Substitutions in a minibinder against a bacterial ester cyclase

The target is a bacterial ester cyclase.

Target sequence: MSSEPLKMNVRRFIEQGFNRQDMAEFDRYFSPQVVDHALPPGMPAGREGRKRFAQAFFAAFPDIHVHIEDLLAEGDRTVARWSAHGTHQGELMGIPATGKTVNLTGIAIDRFENGQSVEHWEIIDQVGLMQQLGVMPAS

Starting binder sequence: HEEDEDDVDRALRIAYLRMLLSWVIRKIPELANNKEATKKEAEEELEEFEEYMKKGLRNVAKKDPELAARFKKLVDVVKDLIREIIERMKD

This is the structural model for those sequences.
Amino acid sequence: MSSEPLKMNVRRFIEQGFNRQDMAEFDRYFSPQVVDHALPPGMPAGREGRKRFAQAFFAAFPDIHVHIEDLLAEGDRTVARWSAHGTHQGELMGIPATGKTVNLTGIAIDRFENGQSVEHWEIIDQVGLMQQLGVMPAS
Amino acid sequence: HEEDEDDVDRALRIAYLRMLLSWVIRKIPELANNKEATKKEAEEELEEFEEYMKKGLRNVAKKDPELAARFKKLVDVVKDLIREIIERMKD
């Protein structure tokens, strides 16, 4: 499969799905049985878990917006380096809204079958996020 | 489904508390391996961790006091082990 359709699929998901908080785009992009290596233990498996994780973030950061910084594809995989910004206006992980603005970075890898992500890896600077919110020690 | 929502919220609260624990478990041994670090510096980092963990447990307890209480027991065990590491450091 050529790399351009996979990269276009990722751009669409970020722009139309994540940035517009459109769950129908999550249903289009992720296989129902996606193996999501990035979900915390105890989350529902598959697409459901990814959607619930995203919804928690949308509730906490209603204005969250992701920018793609680099986007690569090879074979059946994509790699997206991204940045995001948002304002902490709802509860997240038991932490009441702080009103603080945050800047995040991360890298996501997706493996595709039949136009859907069937396996997902992601690293997010979660410690940096919590430090920016004032709920983890600095440095 | 409300039961699924409770499981998600619980998983996310656990994830936060685990991040705080993981921080101290990494930070204090890191200081212990730093030839320029002192026992006082490590004790100060442990005190800072204790303040954040106390706040974190209090915030979680507002929604799930049983989880907060059970997690506190784990925190106490970890703190005792961390203090043993600090005790072996040079002054």

Nothing here is measured: all structures and effects on binding are computed predictions.

Trial 1. When Asp4Glu/Glu5Gln/Val8Met/Arg13Lys is introduced into binder helix 1, the predicted complex is much weaker, and the starting design remains the incumbent. Originally, Val8 packs against target Met43, Pro44 and Arg52, Arg13 forms a salt bridge with target Glu91, and Asp4 and Glu5 graze target Arg52. The variant has no reliable pose, so crowding by the longer Met8 is only a possibility.

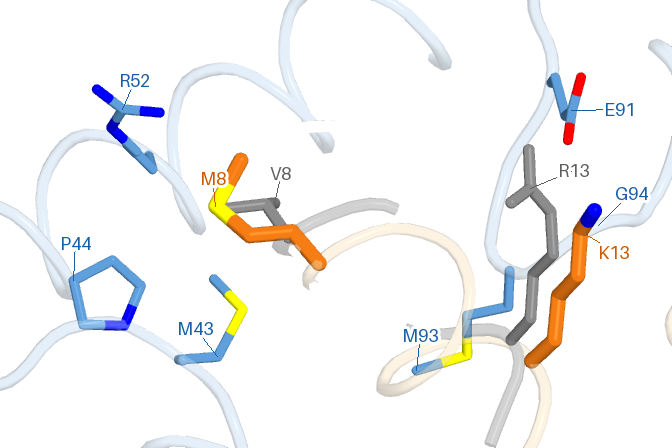
Val8Met and Arg13Lys near target Met43, Arg52 and Glu91, with old side chains gray, new ones orange and target residues blue. Only one of the repeated predictions is pictured each time, with dashes for its possible hydrogen bonds; only those that persist from model to model count as bonds in the text.

Trial 2. After His1Tyr/Met19Phe, the predicted affinity is lower. The binder's terminal His1 only brushes target Arg52, whereas Met19 in helix 1 lies against target Met93, Gln126 and Met130. A rigid ring may fit there less well than flexible methionine, but the variant cannot be placed with confidence.

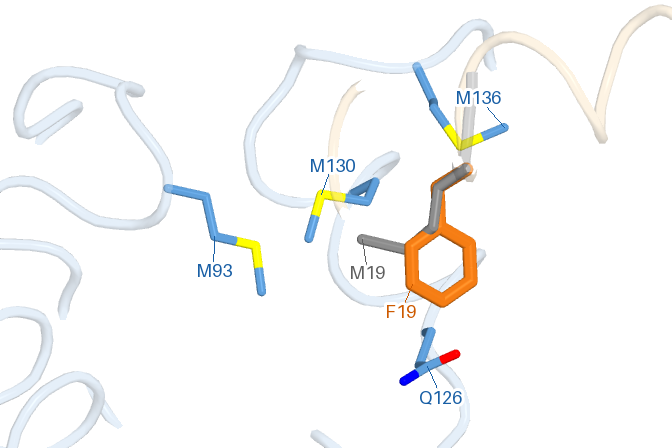
Met19Phe beside target Met93, Gln126 and Met130.

Trial 3. Asp4Trp/Leu12Thr/Leu20Trp/Lys63Arg is predicted to be strongly detrimental to binding. In the incumbent, Leu12 meets target Met43, Phe53 and Met93, Leu20 meets target Met136, and Lys63 in helix 2 pairs with target Glu91. Small, polar threonine may suit the greasy site poorly, though no dependable pose emerges to test this.

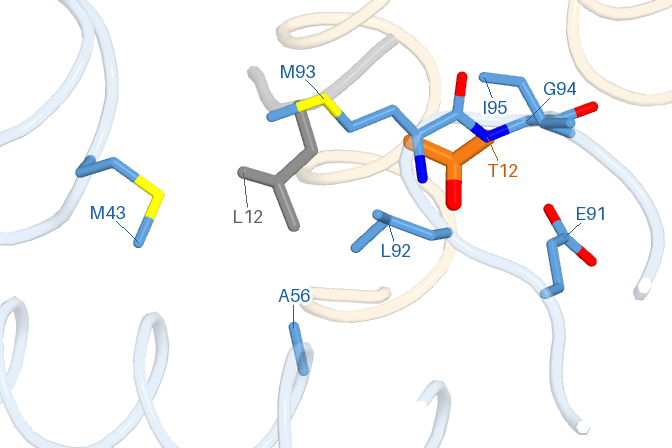
Leu12Thr overlaid on the incumbent's pose, near target Met43 and Met93.

Trial 4. Asp4Glu/Arg13Met is expected to improve binding, and the variant becomes the incumbent. The longer Glu4 reaches target Arg52 to form a salt bridge, although it also approaches the like-charged target Glu48. Met13 gives up the bridge to target Glu91 and rests on target Gly94, while binder Glu45 gains a hydrogen bond to target Ser139. Either substitution could account for the gain.

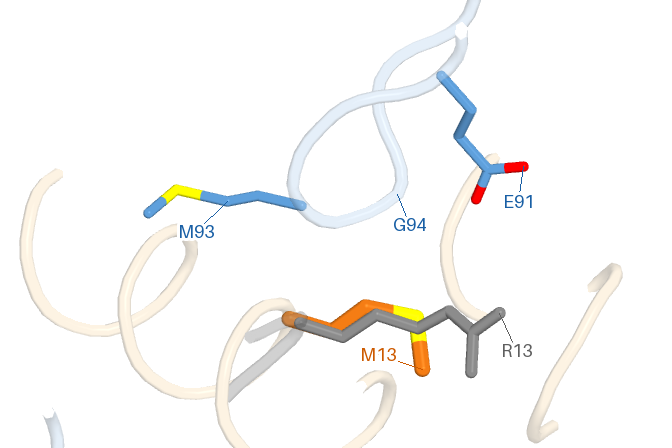
Arg13Met beside target Glu91, Met93 and Gly94.

Trial 5. With Tyr16Phe/Leu17Gly in helix 1, the modelled complex is much weaker and its geometry uncertain. Binder Tyr16 sits among target Met93, Ile95, Met130 and Val135 and hydrogen-bonds to the Val135 backbone, which phenylalanine's side chain cannot do. Binder Leu17 has no lasting target contact, but glycine there could destabilize the helix.

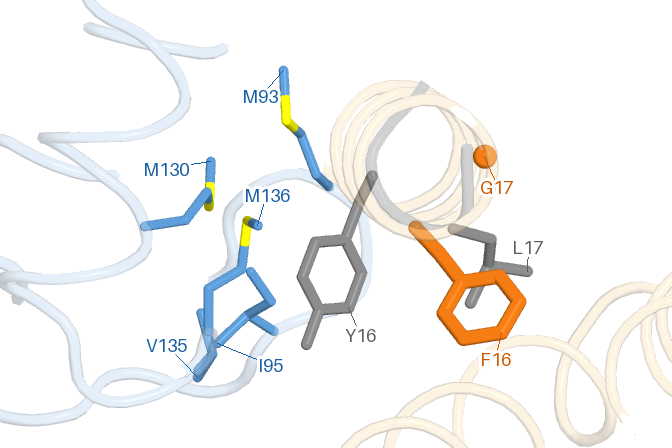
Tyr16Phe/Leu17Gly overlaid on the incumbent's pose, near target Ile95, Met130 and Val135.

Trial 6. After Ala15His/Tyr16Phe, the computed affinity is higher, and both substitutions are kept. His15 retains alanine's contact with target Pro40, reaches target Met93 and hydrogen-bonds to target Gln126. Phe16 preserves the ring's packing without the backbone hydrogen bond. Elsewhere, binder Glu4, Ala11 and Met19 lose their proximity to target Glu48, Met43 and Met93, respectively. The new histidine contacts plausibly help, and tolerance of Phe16 here points to Gly17 as the liability in trial 5.

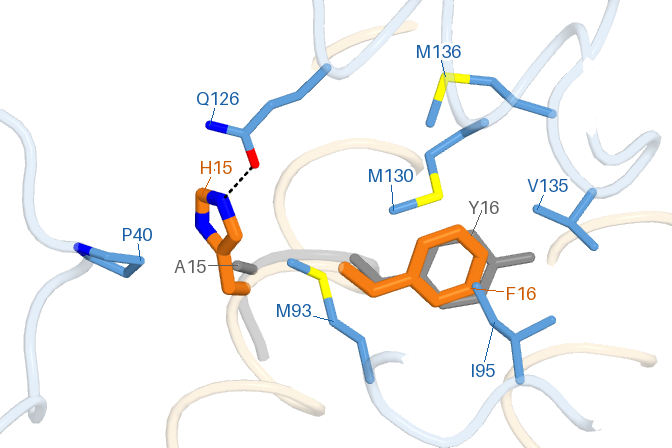
Ala15His/Tyr16Phe among target Pro40, Met93, Gln126 and Val135.

Trial 7. Relative to the incumbent, Glu4Asp/Val8Met is predicted to be highly detrimental, leaving no trustworthy pose. Binder Glu4 now only skims target Arg52, while Val8 still fits against target Met43, Pro44 and Arg52. Because the starting design accommodates Asp4, suspicion falls on Met8, which is shared with trial 1.

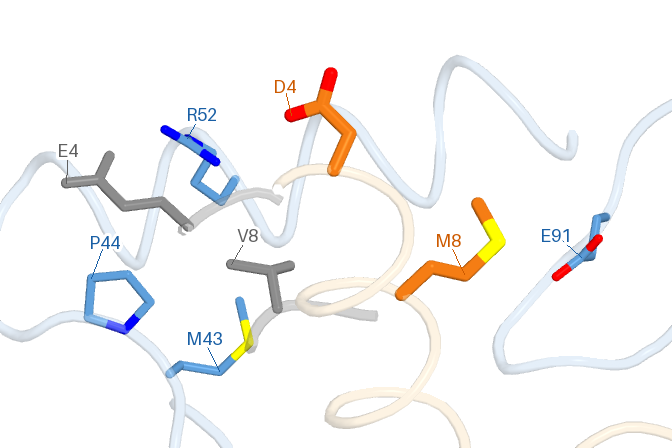
Glu4Asp/Val8Met overlaid on the incumbent's pose, near target Met43, Pro44 and Arg52.

Trial 8. Glu5Asp/Val8Pro/Phe49Tyr/Lys63Glu is expected to weaken binding greatly. The incumbent's Glu5 and Lys63 form salt bridges with target Arg52 and Glu91, respectively, and its Phe49 grazes target Pro137. The variant's placement is unresolved, but aspartate shortens the reach to Arg52, proline may distort helix 1, and Glu63 could repel Glu91.

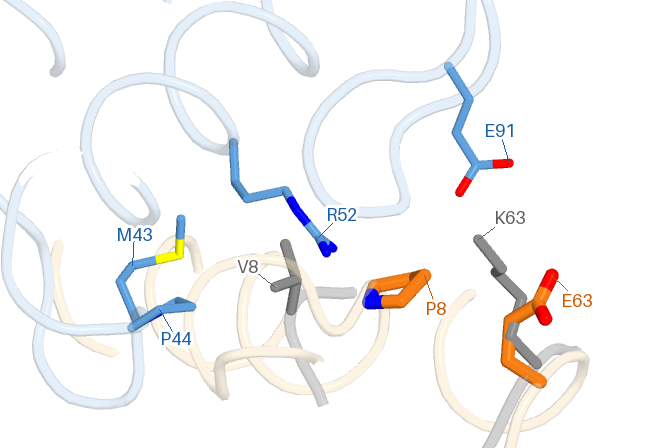
Val8Pro and Lys63Glu overlaid on the incumbent's pose, near target Met43, Arg52 and Glu91.

Trial 9. When Glu4Arg/Val8Thr/Met13Phe/Met19Leu is introduced, the predicted complex is far weaker, with no settled arrangement. Binder Arg4 would bring positive charge near target Arg52, and Thr8 a hydroxyl into the site at target Met43 and Pro44. Phe13 adds bulk over target Gly94, and Leu19 shortens the side chain facing target Gln126 and Met130. These effects cannot be separated.

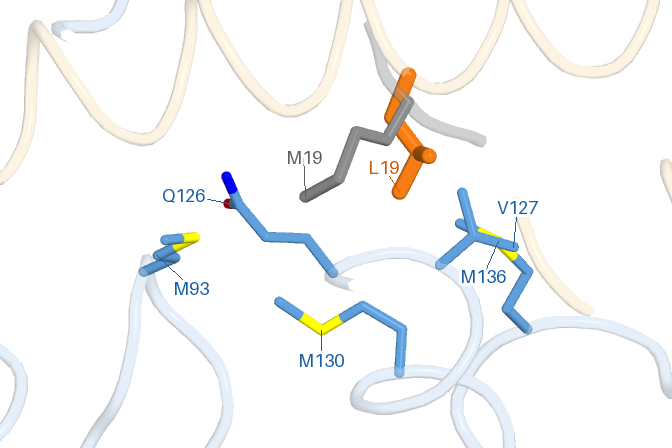
Met19Leu overlaid on the incumbent's pose, near target Gln126 and Met130.

Trial 10. After Met19Leu/Trp23Phe/Glu51Ala/Glu84Lys, the modelled affinity is much lower. Binder Trp23 covers target Met136, Pro137 and Ser139, whereas Glu51 in helix 2 and Glu84 in helix 3 make no persistent target contact. Smaller side chains at 19 and 23, or the shift in charge, may be responsible; no credible pose is available to decide.

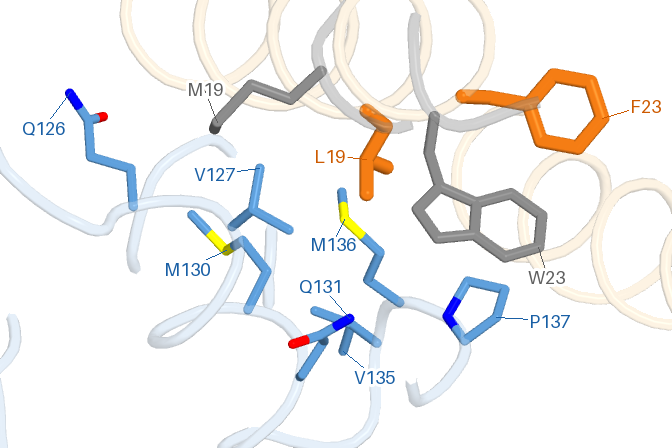
Met19Leu and Trp23Phe overlaid on the incumbent's pose, near target Met130, Met136 and Pro137.

Trial 11. Glu4Arg/Glu5Ile/Leu20Met/Asn59Lys is computed to be very unfavorable for binding. It removes the acid that pairs with target Arg52 and places a positive charge nearby, a plausible source of repulsion. It also alters binder Leu20 and Asn59, which touch target Met136 and Pro96, respectively. The new contacts cannot be assigned.

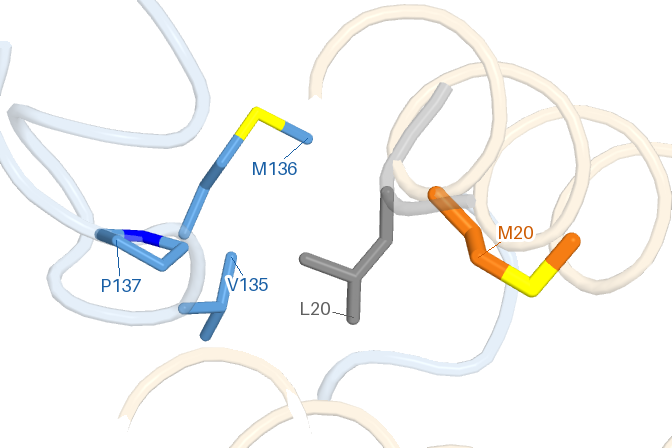
Leu20Met overlaid on the incumbent's pose, near target Val135, Met136 and Pro137.

Trial 12. Ala11Met/Asn59Val is expected to weaken binding severely, and yields no well-defined pose. Binder Ala11 lies against the target loop at Gly42, where there may be little room for methionine. Valine at binder position 59, facing target Pro96, could also contribute.

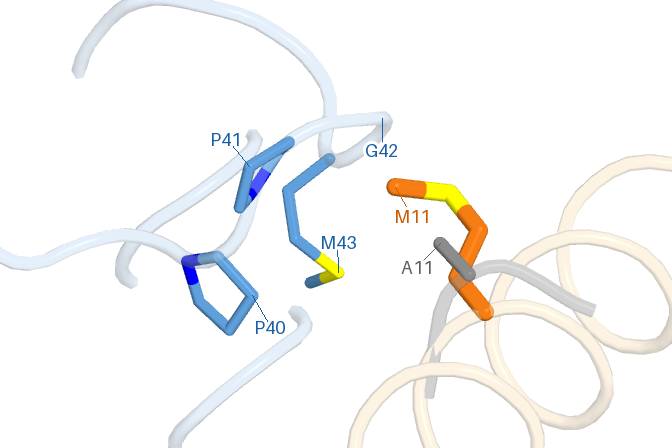
Ala11Met overlaid on the incumbent's pose, near target Pro40, Pro41, Gly42 and Met43.

Trial 13. With Asp7Ala/Val8Ile/Met19Leu/Glu45Lys, the predicted complex is tighter, and this variant becomes the incumbent. Ile8 keeps valine's partners, target Met43, Pro44 and Arg52, and may fill the site better while remaining branched and nonpolar. Leu19 holds target Met130 but loses Gln126. Position 7 still makes no stable contact, and Lys45 only brushes target Ala138 and Ser139. The contacts do not clearly explain the gain, but Leu19 alone now seems an unlikely cause of the losses in trials 9 and 10.

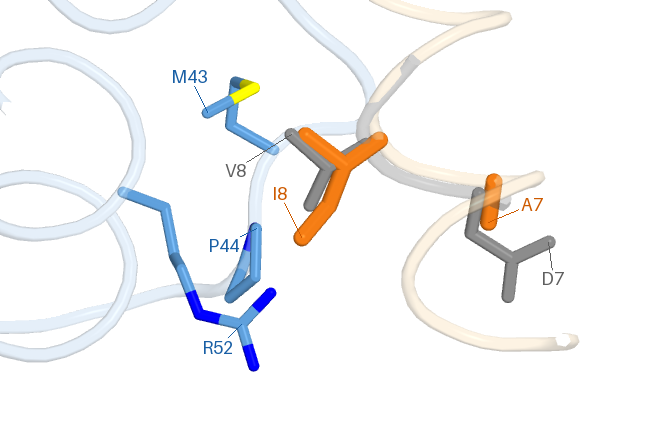
Asp7Ala and Val8Ile near target Met43, Pro44 and Arg52.

Trial 14. After Glu4Lys/Glu5Asp/Phe16Tyr/Leu20Pro, the computed affinity is far lower and the pose indeterminate. Proline replaces the leucine touching target Met136 and probably disrupts helix 1, while Lys4 and Asp5 may disturb pairing with target Arg52. Binder Tyr16, accommodated in earlier designs, is a less likely cause.

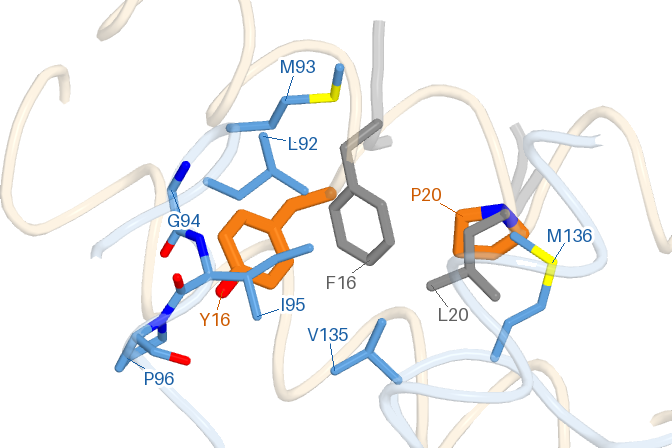
Phe16Tyr and Leu20Pro overlaid on the incumbent's pose, near target Ile95, Val135 and Met136.

Trial 15. Trp23Phe/Asn59Ile is predicted to be detrimental relative to the incumbent. Phe23 keeps target Met136 and Pro137 and adds Val127. Ile59 extends from target Pro96 to Gly94 and Ile95, and binder Lys55 gains a hydrogen bond to the target Gly134 backbone. These added contacts leave the decline unexplained.

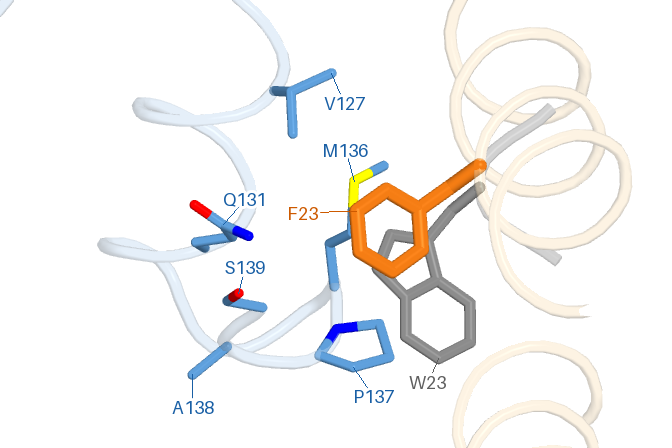
Trp23Phe beside target Val127, Met136 and Pro137.

Trial 16. Leu12Ile/Tyr52Arg is expected to weaken binding sharply. Binder Tyr52 in helix 2 lies along target Gly134, Val135, Met136 and Pro137, a largely nonpolar stretch that may suit a ring better than a charge. Ile12 moves the branch point of the side chain facing target Met43, Phe53 and Met93. Either change could matter, and the variant finds no convincing pose.

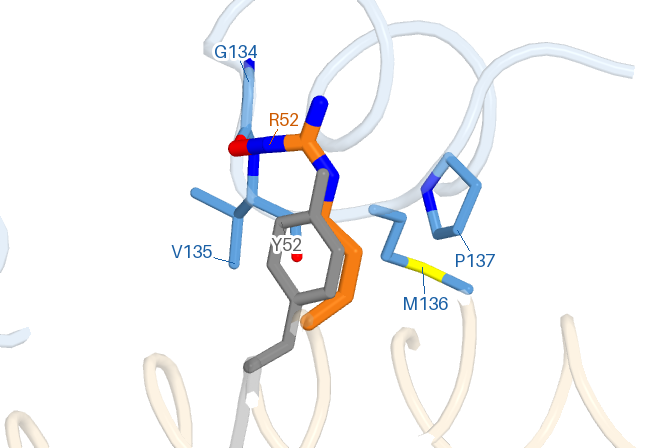
Tyr52Arg beside target Gly134, Val135, Met136 and Pro137.

Trial 17. When Glu5Tyr/Leu12Ala is introduced, the modelled complex is much weaker. Tyr5 loses the salt bridge to target Arg52 without finding another partner, and Ala12 keeps target Met93 but no longer reaches Met43 or Phe53. Binder Ala11, His15 and Leu19 also lose target Gly42, Pro40 and Met130, respectively, suggesting that helix 1 sits less snugly.

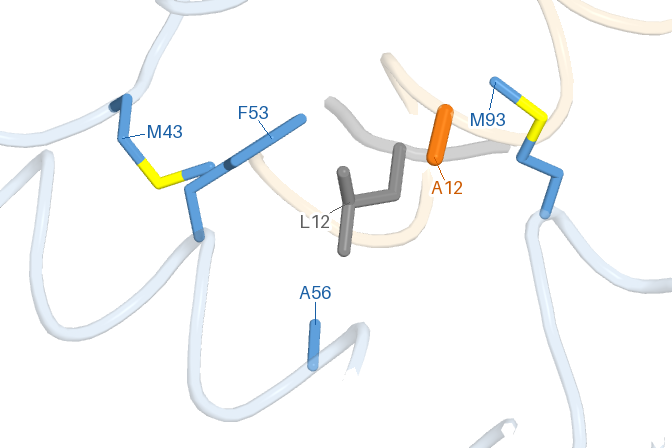
Leu12Ala near target Met43, Phe53 and Met93.

The best design is that of trial 13, which carries Asp4Glu/Asp7Ala/Val8Ile/Arg13Met/Ala15His/Tyr16Phe/Met19Leu/Glu45Lys. It is predicted to bind far better than the starting design, with a confidently modelled interface.

Final binder sequence: HEEEEDAIDRALMIHFLRLLLSWVIRKIPELANNKEATKKEAEEKLEEFEEYMKKGLRNVAKKDPELAARFKKLVDVVKDLIREIIERMKD

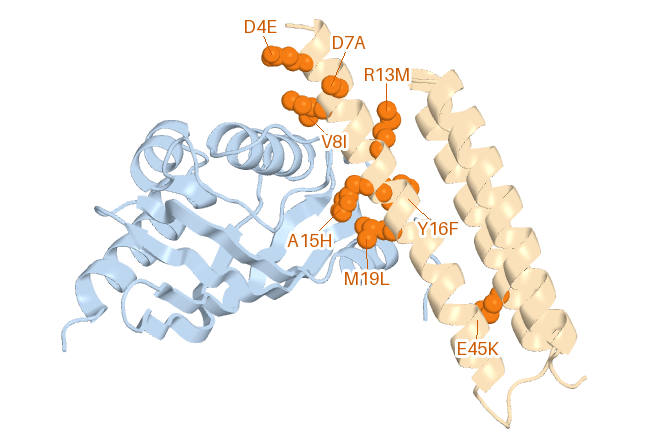
The final complex, with the target pale blue, the binder pale orange and side chains that differ from the start as orange spheres.

The predictions favor a largely nonpolar face on binder helix 1. It has isoleucine at 8 against target Met43 and Pro44, small alanine at 11 against Gly42, and leucine at 12 reaching Met43, Phe53 and Met93. An aromatic ring at 16 sits among target Met93, Ile95, Met130 and Val135. Binder Met13, Leu19 and Leu20 extend this face, and the large rings of Trp23 and helix 2's Tyr52 cover target Met136 and Pro137.

The favored polar residues have specific partners: binder Glu5 with target Arg52, His15 with target Gln126, and Lys63 with target Glu91. The starting salt bridge from position 13 and hydrogen bond from position 16 appear dispensable.

Because substitutions come in groups, individual preferences remain inferences. The predictions argue against proline or glycine within helix 1, methionine or threonine at 8, bulk at 11, replacing Leu12, phenylalanine at 19 or 23, positive charge at 4 or 52, and an acid at 63.